The target is an Apea-like HEPN domain-containing protein from Bacteroides, and the sequence below may be only one domain of it. HEPN domains are mostly helical, and many are linked to RNA processing. The binder is a nanobody, a single antibody domain that reaches its target mainly through three loops, CDR1 to CDR3. Numbering is sequential along each chain as shown.

Target sequence: MCNTMQWINRKFSANLTAEAYNILADFLLLWNLFEDRLFENNFTIEKAEHYVNDYIGRFNPDVCNRVFKYFKKRYTDIELGTVSYPLLFEKLNFRANDRKGFVQNMLATESPSLGNKILASIIIIFRYRNNLFHGLKDVTQINDQQSNFVTANKMLRMFIETNIP

Starting nanobody: EVQLVESGGGTVQPGGSLRLSCEVSGTGLIILESGWDRQAPGKQRELVATIREGGRAKYADSVKGRFAISRDKDKNTVYLEMNNLKPEDTAVYYCDVEWADYVTDEWATSWGQGTQVTVSS

The two are predicted to dock like this:
Amino acid sequence: MCNTMQWINRKFSANLTAEAYNILADFLLLWNLFEDRLFENNFTIEKAEHYVNDYIGRFNPDVCNRVFKYFKKRYTDIELGTVSYPLLFEKLNFRANDRKGFVQNMLATESPSLGNKILASIIIIFRYRNNLFHGLKDVTQINDQQSNFVTANKMLRMFIETNIP
Amino acid sequence: EVQLVESGGGTVQPGGSLRLSCEVSGTGLIILESGWDRQAPGKQRELVATIREGGRAKYADSVKGRFAISRDKDKNTVYLEMNNLKPEDTAVYYCDVEWADYVTDEWATSWGQGTQVTVSS
């Protein structure tokens, strides 16, 4: 019996682990729920900003801080008090209207507001979703990205939970 | 439950070498970051080295060029190779692991009990 993970591994000579496969599948389902339930299947950064402002008190600060810290560590290097952005940041492939400068500024800021941490984090996760769906990320090479999508999934679950009556 | 077993500590003369090991027990966990901290007598705990998924390592300035961190994915073990040891490297060394369980949605950091490294002239 052949399942999809085994089929991909055979056909593309890939080595997806069950963990990476399941984490990616979770991401796809959680993004679908997140966009459907919170944004009427039309996510925009502007809508997300309004949502965060309106519902800030429903977000768990410990989860938000941990997710933001993960992205800060991944996408900045701090040397002698100077912040720089490794090549990994450019691989997010920000488009003109994706607020790249806002995200960079928040990642470099010592203590951003909780709302700004949340907004910067969900913009990065939006870049993960777009890169995946638009072929800029090779799904057969996702094993080295498990921590990115585990982190994204934690944040998406929290967003969805804020909208449960 | 995640448990960490550290080994490889001991006493060496200045200029000597040691290799610390930290075996992480558990299956199905995603290791986000792992590393080593140390605490010398009378001092605050300090970061020594970290390694992330994909092999990216970072080191404290005081150990760069002398210490090397690595991970054996098959054995779920983190290593710290310590070379050209100095008396100021004397400390208790703690393995630390930030992990996530993608099934339970749990996310935490675990620490080992520590292993003593003594560098004496």

The site lies mostly on target helices, with a short strand and loop at one edge. It is rich in positive charge (Arg66, Lys73, Arg74, Lys154, Arg157), with acidic residues such as Asp77 and Asp144 among them and nonpolar patches around Ile23, Val67, Leu88 and Val150. Nothing here was measured: structures were computed, and each sequence change was judged by how well a structure prediction model rated the resulting interface.

Each mutant was built on the best design so far, called the incumbent.

## Glu33 to Gln, Glu53 to Ala

In CDR1, binder Glu33 formed a salt bridge with target Lys73. In CDR2, Glu53 lay against Asp144 and hydrogen-bonded to Ser147 and to the backbone of Gln146 and Ser147. The double replacement was computed to be unfavorable, so the starting design remained the incumbent. Gln33 still touched Lys73 but had no charge to pair with it, and Ala53 only grazed Tyr70, Arg74 and Ser147. The lost charge and polar groups probably mattered, though their shares cannot be separated.

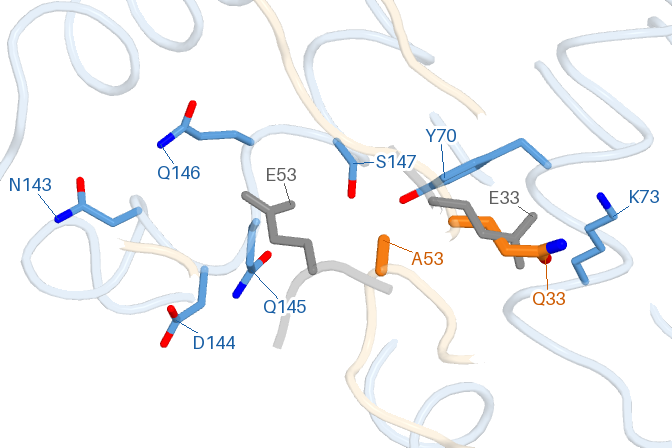
Glu33 to Gln and Glu53 to Ala, with the old side chains in gray, the new ones in orange and target residues, including Lys73, Asp144 and Ser147, in blue. Each close-up shows one of several predicted models, with close polar atoms joined by dashes; some don't hold up in repeat predictions, and the text doesn't count them.

## Ala100 to Ile, Tyr102 to Pro

Both positions are in CDR3. Ala100 made slight contact with Val150, while Tyr102 rested against Glu19 and Ile23. The pair was predicted to be severely harmful, and the incumbent stood. The model no longer placed the nanobody with confidence, leaving no new contacts to interpret. Loss of the aromatic ring at 102 is a plausible cause, but Ile100 may have contributed.

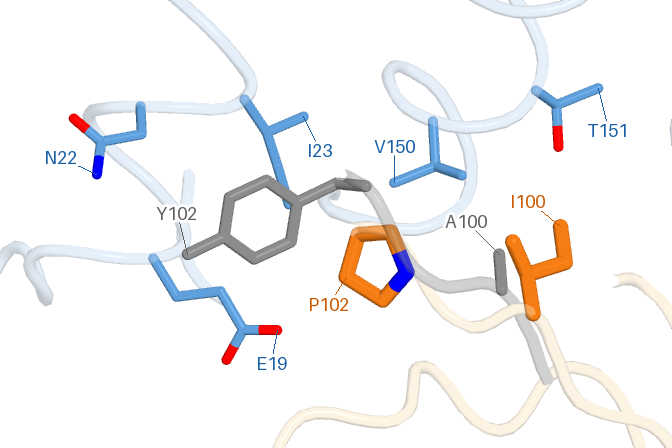
Ala100 to Ile and Tyr102 to Pro, near target Glu19, Ile23 and Val150.

## Arg56 to Tyr, Glu98 to Ser

Arg56, in CDR2, formed a salt bridge with Asp77 and hydrogen-bonded to the backbone of Arg74. Glu98, in CDR3, formed a salt bridge with Arg66. These replacements were strongly disfavored by the calculation, and the incumbent was kept. Again the binder had no reliable placement. Each change removed a charge that had faced its opposite on the target, which probably hurt.

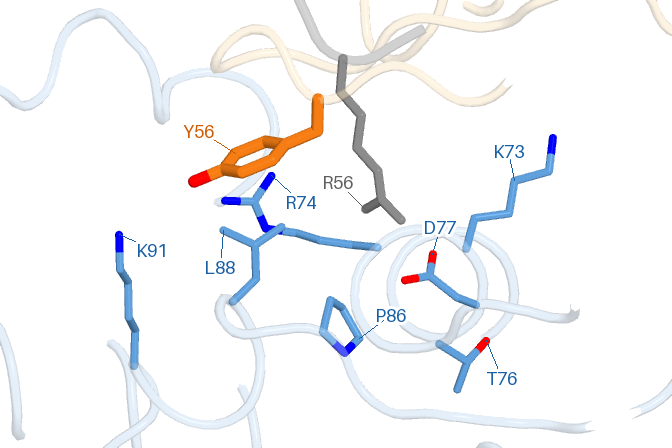
Arg56 to Tyr, near target Arg74, Asp77 and Pro86.

## Ile30 to Val, Glu53 to Asp

Ile30, in CDR1, sat against Ile23, Gln146 and Val150; Glu53 still had its contacts with Asp144, Gln146 and Ser147. This mutant was predicted to be helpful and became the incumbent, carrying Val30 and Asp53 forward. Val30 covered Gln146, Ser147 and Val150. Asp53 kept its hydrogen bond to Ser147 but gave up the backbone bonds and the contact with Asp144. Drawing one acid back from another may have helped, though Val30 could deserve the credit.

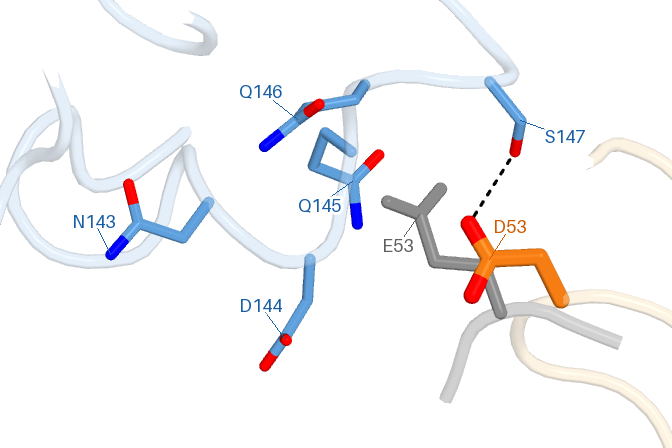
Glu53 to Asp, near target Asp144, Gln146 and Ser147.

## Arg52 to Gly, Ala108 to Pro

Arg52, in CDR2, lay along Lys73 and hydrogen-bonded to its backbone. Ala108, in CDR3, only brushed Arg66. The mutant was disfavored by the calculation and was not carried forward. Gly52 made no lasting contact, Pro108 touched no more than Ala108 had, and a regained salt bridge from Glu98 to Arg66 did not compensate. Glycine has no side chain to replace what arginine supplied, a likely part of the loss.

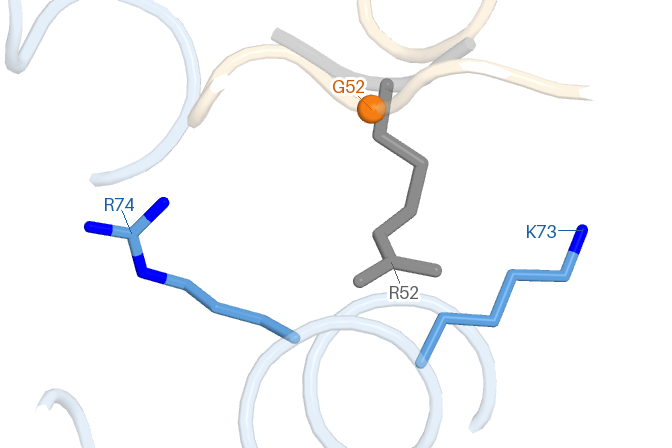
Arg52 to Gly, near target Lys73 and Arg74.

## Arg52 to His, Glu98 to Asp

Arg52 had the same Lys73 contacts as before, while Glu98 had no lasting partner in this incumbent. The replacements were predicted to be harmless, with essentially no change, and the incumbent was retained. His52 spread across Tyr70, Lys73 and Arg74, and Arg56 gained hydrogen bonds to the backbone of Lys73 and Arg74. Asp98 remained unengaged. The histidine ring's packing may have offset the lost arginine contacts.

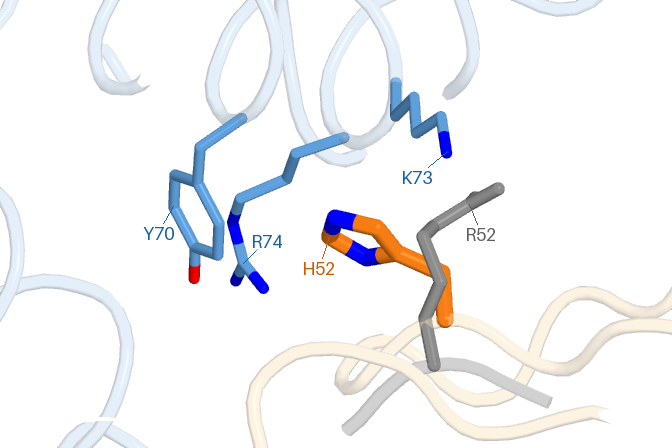
Arg52 to His, near target Tyr70, Lys73 and Arg74.

## Glu33 to Met, Arg52 to Lys, Tyr102 to Phe

Glu33 was paired with Lys73, Arg52 held the Lys73 backbone, and Tyr102 covered Glu19 and Ile23. Together the three replacements were computed to be very unfavorable, and the incumbent stayed. No trustworthy placement emerged, so the contacts cannot explain the result. Met33 lacks the charge that faced Lys73, which may have contributed, but nothing separates the three changes.

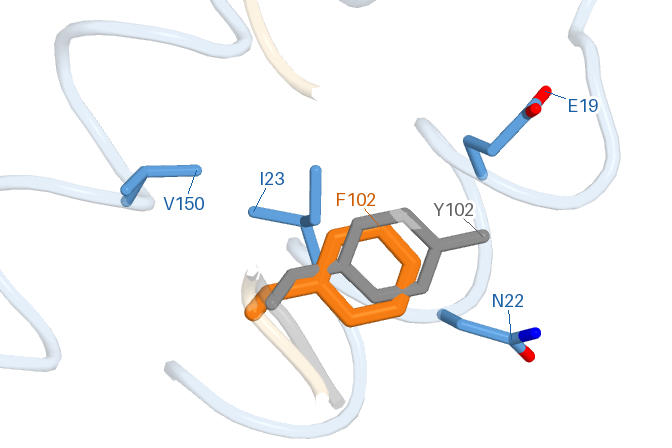
Tyr102 to Phe, near target Glu19, Ile23 and Val150.

## Ser34 to Ala, Asp105 to Gly

Ser34, in CDR1, had no lasting target contact. Asp105, in CDR3, formed salt bridges with Lys154 and Arg157, and its backbone hydrogen-bonded to Lys154. The mutant was predicted to be harmful and was dropped. Gly105 kept the backbone bond but lost everything its side chain had provided, the likeliest reason; Ala34 was as uninvolved as Ser34.

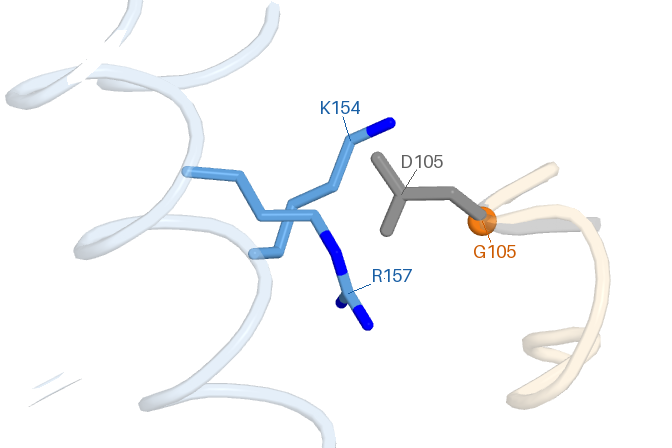
Asp105 to Gly, near target Lys154 and Arg157.

## Gly54 to Ser, Ala57 to Thr

Both positions belong to CDR2. Gly54 skimmed Leu88, and Ala57 did not engage the target. The calculation found the pair neutral, so the incumbent was unchanged. Ser54 reached Arg74 and Leu88 only lightly, and Thr57 made no contact. With so little altered at the interface, a flat result is unsurprising.

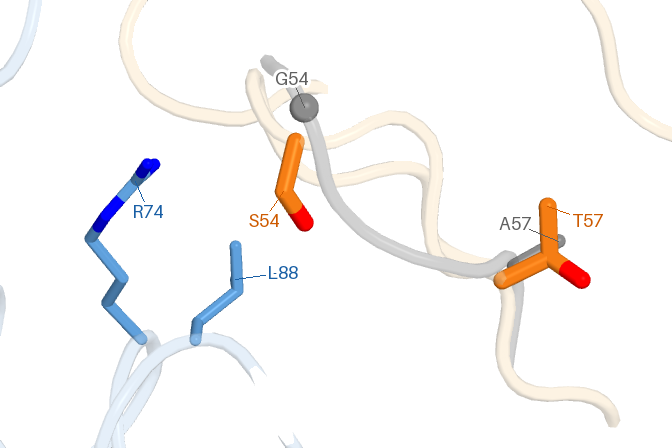
Gly54 to Ser and Ala57 to Thr, near target Arg74 and Leu88.

## Asp53 to Glu, Asp105 to Asn, Ala108 to Gly

Asp53 hydrogen-bonded to Ser147, Asp105 held Lys154 and Arg157, and Ala108 touched Arg66 lightly. The triple replacement was disfavored by the calculation and went no further. Glu53 kept the Ser147 bond and added one to its backbone. Asn105 bonded to Arg157 but lost Lys154, while Gly108 changed little. Asn105 offered neither a charge for salt bridges nor much nonpolar surface, a possible reason for the decline.

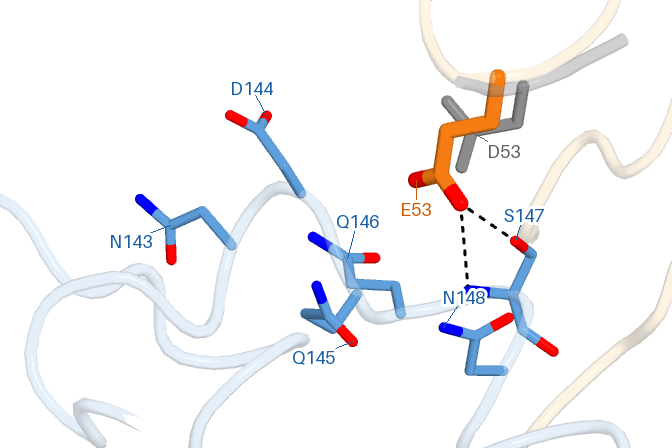
Asp53 to Glu, near target Asp144, Gln146 and Ser147.

## Leu32 to Met, Gly54 to Asp, Thr109 to Asp

Leu32, in CDR1, touched Ser147; Gly54 skimmed Leu88; and Thr109, late in CDR3, had no lasting contact. The mutant was computed to be favorable and became the incumbent, with Met32, Asp54 and Asp109 carried forward. Met32 reached Tyr70 as well as Ser147, Asp54 lightly met Arg74 and Leu88, and Asp109 formed a salt bridge with Arg66. That new charge pairing probably helped, but the three contributions were not isolated.

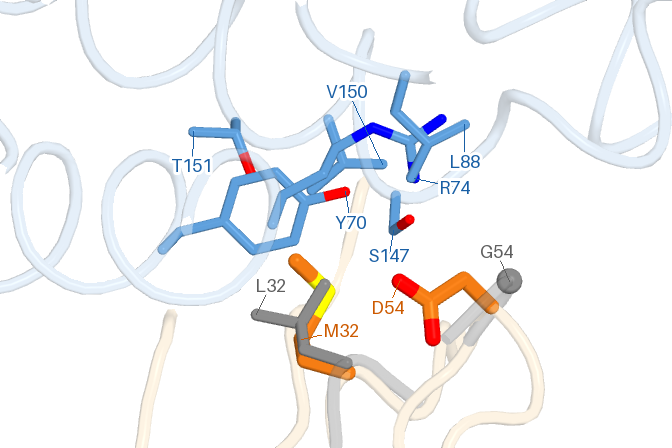
Leu32 to Met and Gly54 to Asp, near target Tyr70, Arg74, Leu88 and Ser147.

## Trp107 to Ser, Asp109 to Ser

Trp107, in CDR3, covered Arg66, Tyr70, Thr151 and Lys154, and Asp109 was paired with Arg66. Replacing both was predicted to be harmful, and the incumbent held. Ser107 kept some contact with Arg66 and hydrogen-bonded to Lys154, whereas Ser109 had no lasting partner. Serine is much smaller than tryptophan and carries no charge, so lost surface and lost pairing may both have counted.

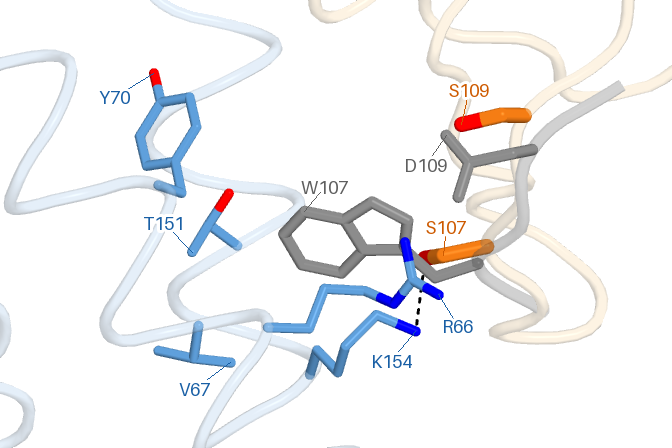
Trp107 to Ser and Asp109 to Ser, near target Arg66, Tyr70, Thr151 and Lys154.

## Arg56 to His, Asp105 to Glu

Arg56 formed its salt bridge with Asp77 and hydrogen-bonded to the backbone of Lys73 and Arg74. Asp105 paired with Lys154 and Arg157. This mutant was computed to be unfavorable, leaving the incumbent in place. His56 only grazed Asp77, and Glu105 kept its pairing with Arg157 but not with Lys154. Histidine is shorter than arginine and often uncharged, which may explain part of the loss.

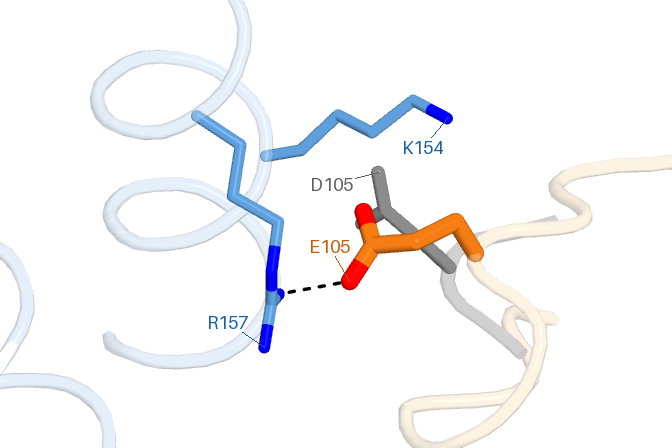
Asp105 to Glu, near target Lys154 and Arg157.

## Asp105 to Asn, Asp109 to Ala

Asp105 again held Lys154 and Arg157, and Asp109 was paired with Arg66. The calculation disfavored the mutant, which was set aside. Asn105 retained much of the old contact, including a hydrogen bond to Arg157, but Ala109 made none that lasted. Alanine cannot pair with Arg66, a plausible reason, though Asn105 may share the blame.

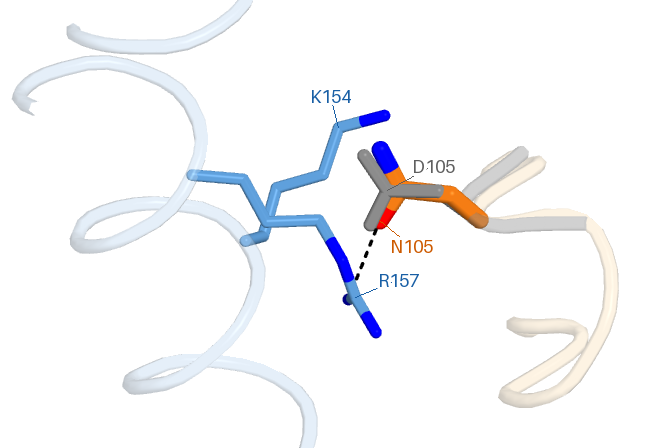
Asp105 to Asn, near target Lys154 and Arg157.

## Glu33 to Tyr, Arg56 to Thr

Glu33 was paired with Lys73; Arg56 was paired with Asp77 and bonded to the backbone of Lys73 and Arg74. The two replacements were predicted to be harmful, so neither was kept. Tyr33 lay against Tyr70 and Lys73 and hydrogen-bonded to the Arg74 backbone, but Thr56 lost touch with the target. The loss of two salt bridges probably outweighed the new contacts.

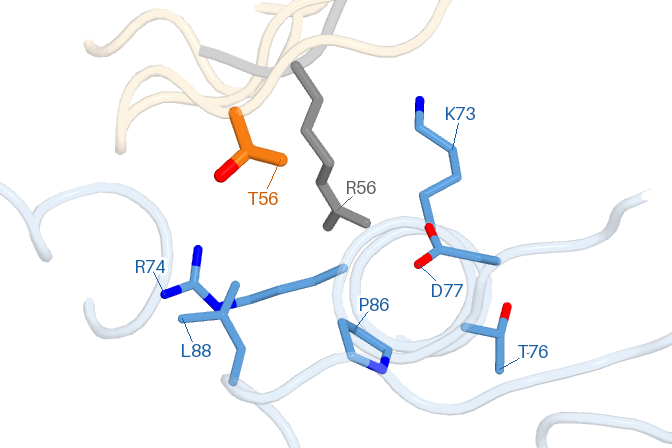
Arg56 to Thr, near target Lys73, Arg74 and Asp77.

## Asp53 to Thr, Asp105 to Leu

Asp53 hydrogen-bonded to Ser147, and Asp105 formed salt bridges with Lys154 and Arg157. This mutant was favored by the calculation and became the incumbent, carrying Thr53 and Leu105 forward. Thr53 preserved the Ser147 bond. Leu105 lay against Asn153, Lys154 and Arg157 and kept its backbone bond to Lys154. Leucine can pack against the nonpolar stretches of lysine and arginine side chains, which may have repaid the lost charge; Thr53 could also have helped.

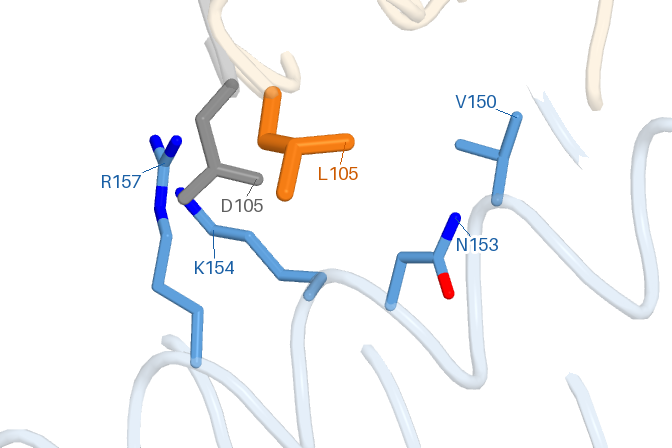
Asp105 to Leu, near target Asn153, Lys154 and Arg157.

## Asp54 to Gly, Ala108 to Gly

Asp54 now rested against Leu88, while Ala108 still only brushed Arg66. The mutant was computed to be unfavorable, and the incumbent was kept. Gly54 had only light contact with Arg74 and Leu88, and Gly108 matched Ala108. Nearby, Met32 lost Val150, Thr53 exchanged Ser147 for Tyr70, and Trp107 lost Tyr70. Losing the side chain at 54 may have loosened this region, but Gly108 cannot be excluded.

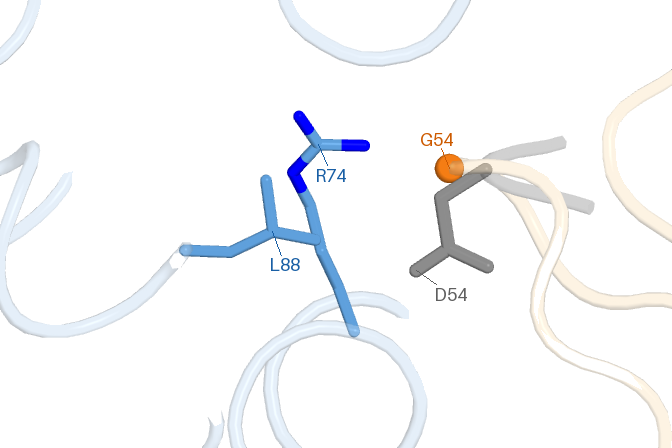
Asp54 to Gly, near target Arg74 and Leu88.

## Tyr102 to Leu, Trp107 to Lys

Tyr102 covered Glu19 and Ile23, and Trp107 spanned Arg66, Val67, Tyr70, Thr151 and Lys154. Replacing both was predicted to be severely harmful, and the incumbent remained. The model lost any confident placement. Two aromatic rings had gone, and Lys107 brought positive charge to a neighborhood already holding Arg66 and Lys154; either could have contributed.

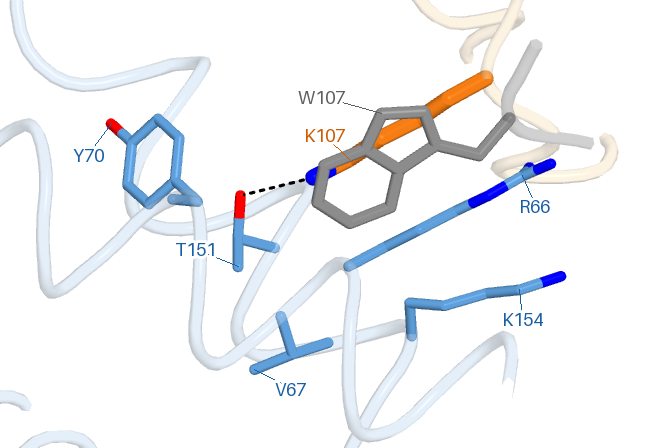
Trp107 to Lys, near target Arg66, Tyr70 and Lys154.

## The final design

The overall best was the mutant that introduced Thr53 and Leu105, which also carried Val30, Met32, Asp54 and Asp109. The calculation favored it by a large margin over the starting nanobody, with a confidently predicted interface.

Final nanobody: EVQLVESGGGTVQPGGSLRLSCEVSGTGLVIMESGWDRQAPGKQRELVATIRTDGRAKYADSVKGRFAISRDKDKNTVYLEMNNLKPEDTAVYYCDVEWADYVTLEWADSWGQGTQVTVSS

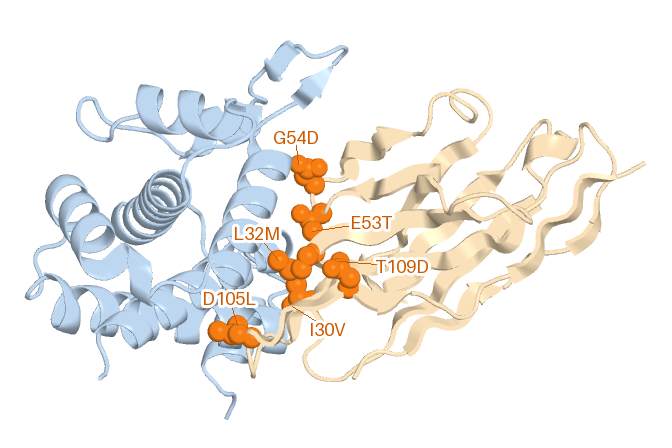
The whole final complex, with the target in pale blue, the binder in pale orange and the side chains that differ from the start as orange spheres.

## What this target wants from a binder

The predictions favor charges that answer the target's own. Glu33 faces Lys73, Arg56 faces Asp77, and Asp109 faces Arg66. Every replacement tried at 33 or 56 was in a disfavored mutant, as were both replacements of Asp109, though always alongside another change. Arg52 seems more tolerant: histidine was neutral beside a change at 98, while glycine and lysine appeared only in disfavored combinations.

They also favor aromatic residues at 102, over Glu19 and Ile23, and at 107, across Arg66, Tyr70 and Lys154. Even phenylalanine at 102 appeared in a strongly disfavored mutant, so tyrosine is the safer choice, although its hydroxyl was never tested alone.

At 105, leucine was in a favored mutant, while glycine, asparagine and glutamate were in disfavored ones; nonpolar surface appears useful beside Lys154 and Arg157. At 53, a short side chain that can hydrogen-bond to Ser147 looks suitable, as aspartate and then threonine were in favored mutants. Val30, Met32 and Asp54 also arrived in favored combinations, but their separate value is unknown.

What to avoid, on these predictions, is stripping charge from 33, 56 or 109, shrinking the side chain at 107, or placing a positive charge there. Changes at 108 never appeared in a favored mutant, yet their contacts hardly shifted, so that position remains unresolved.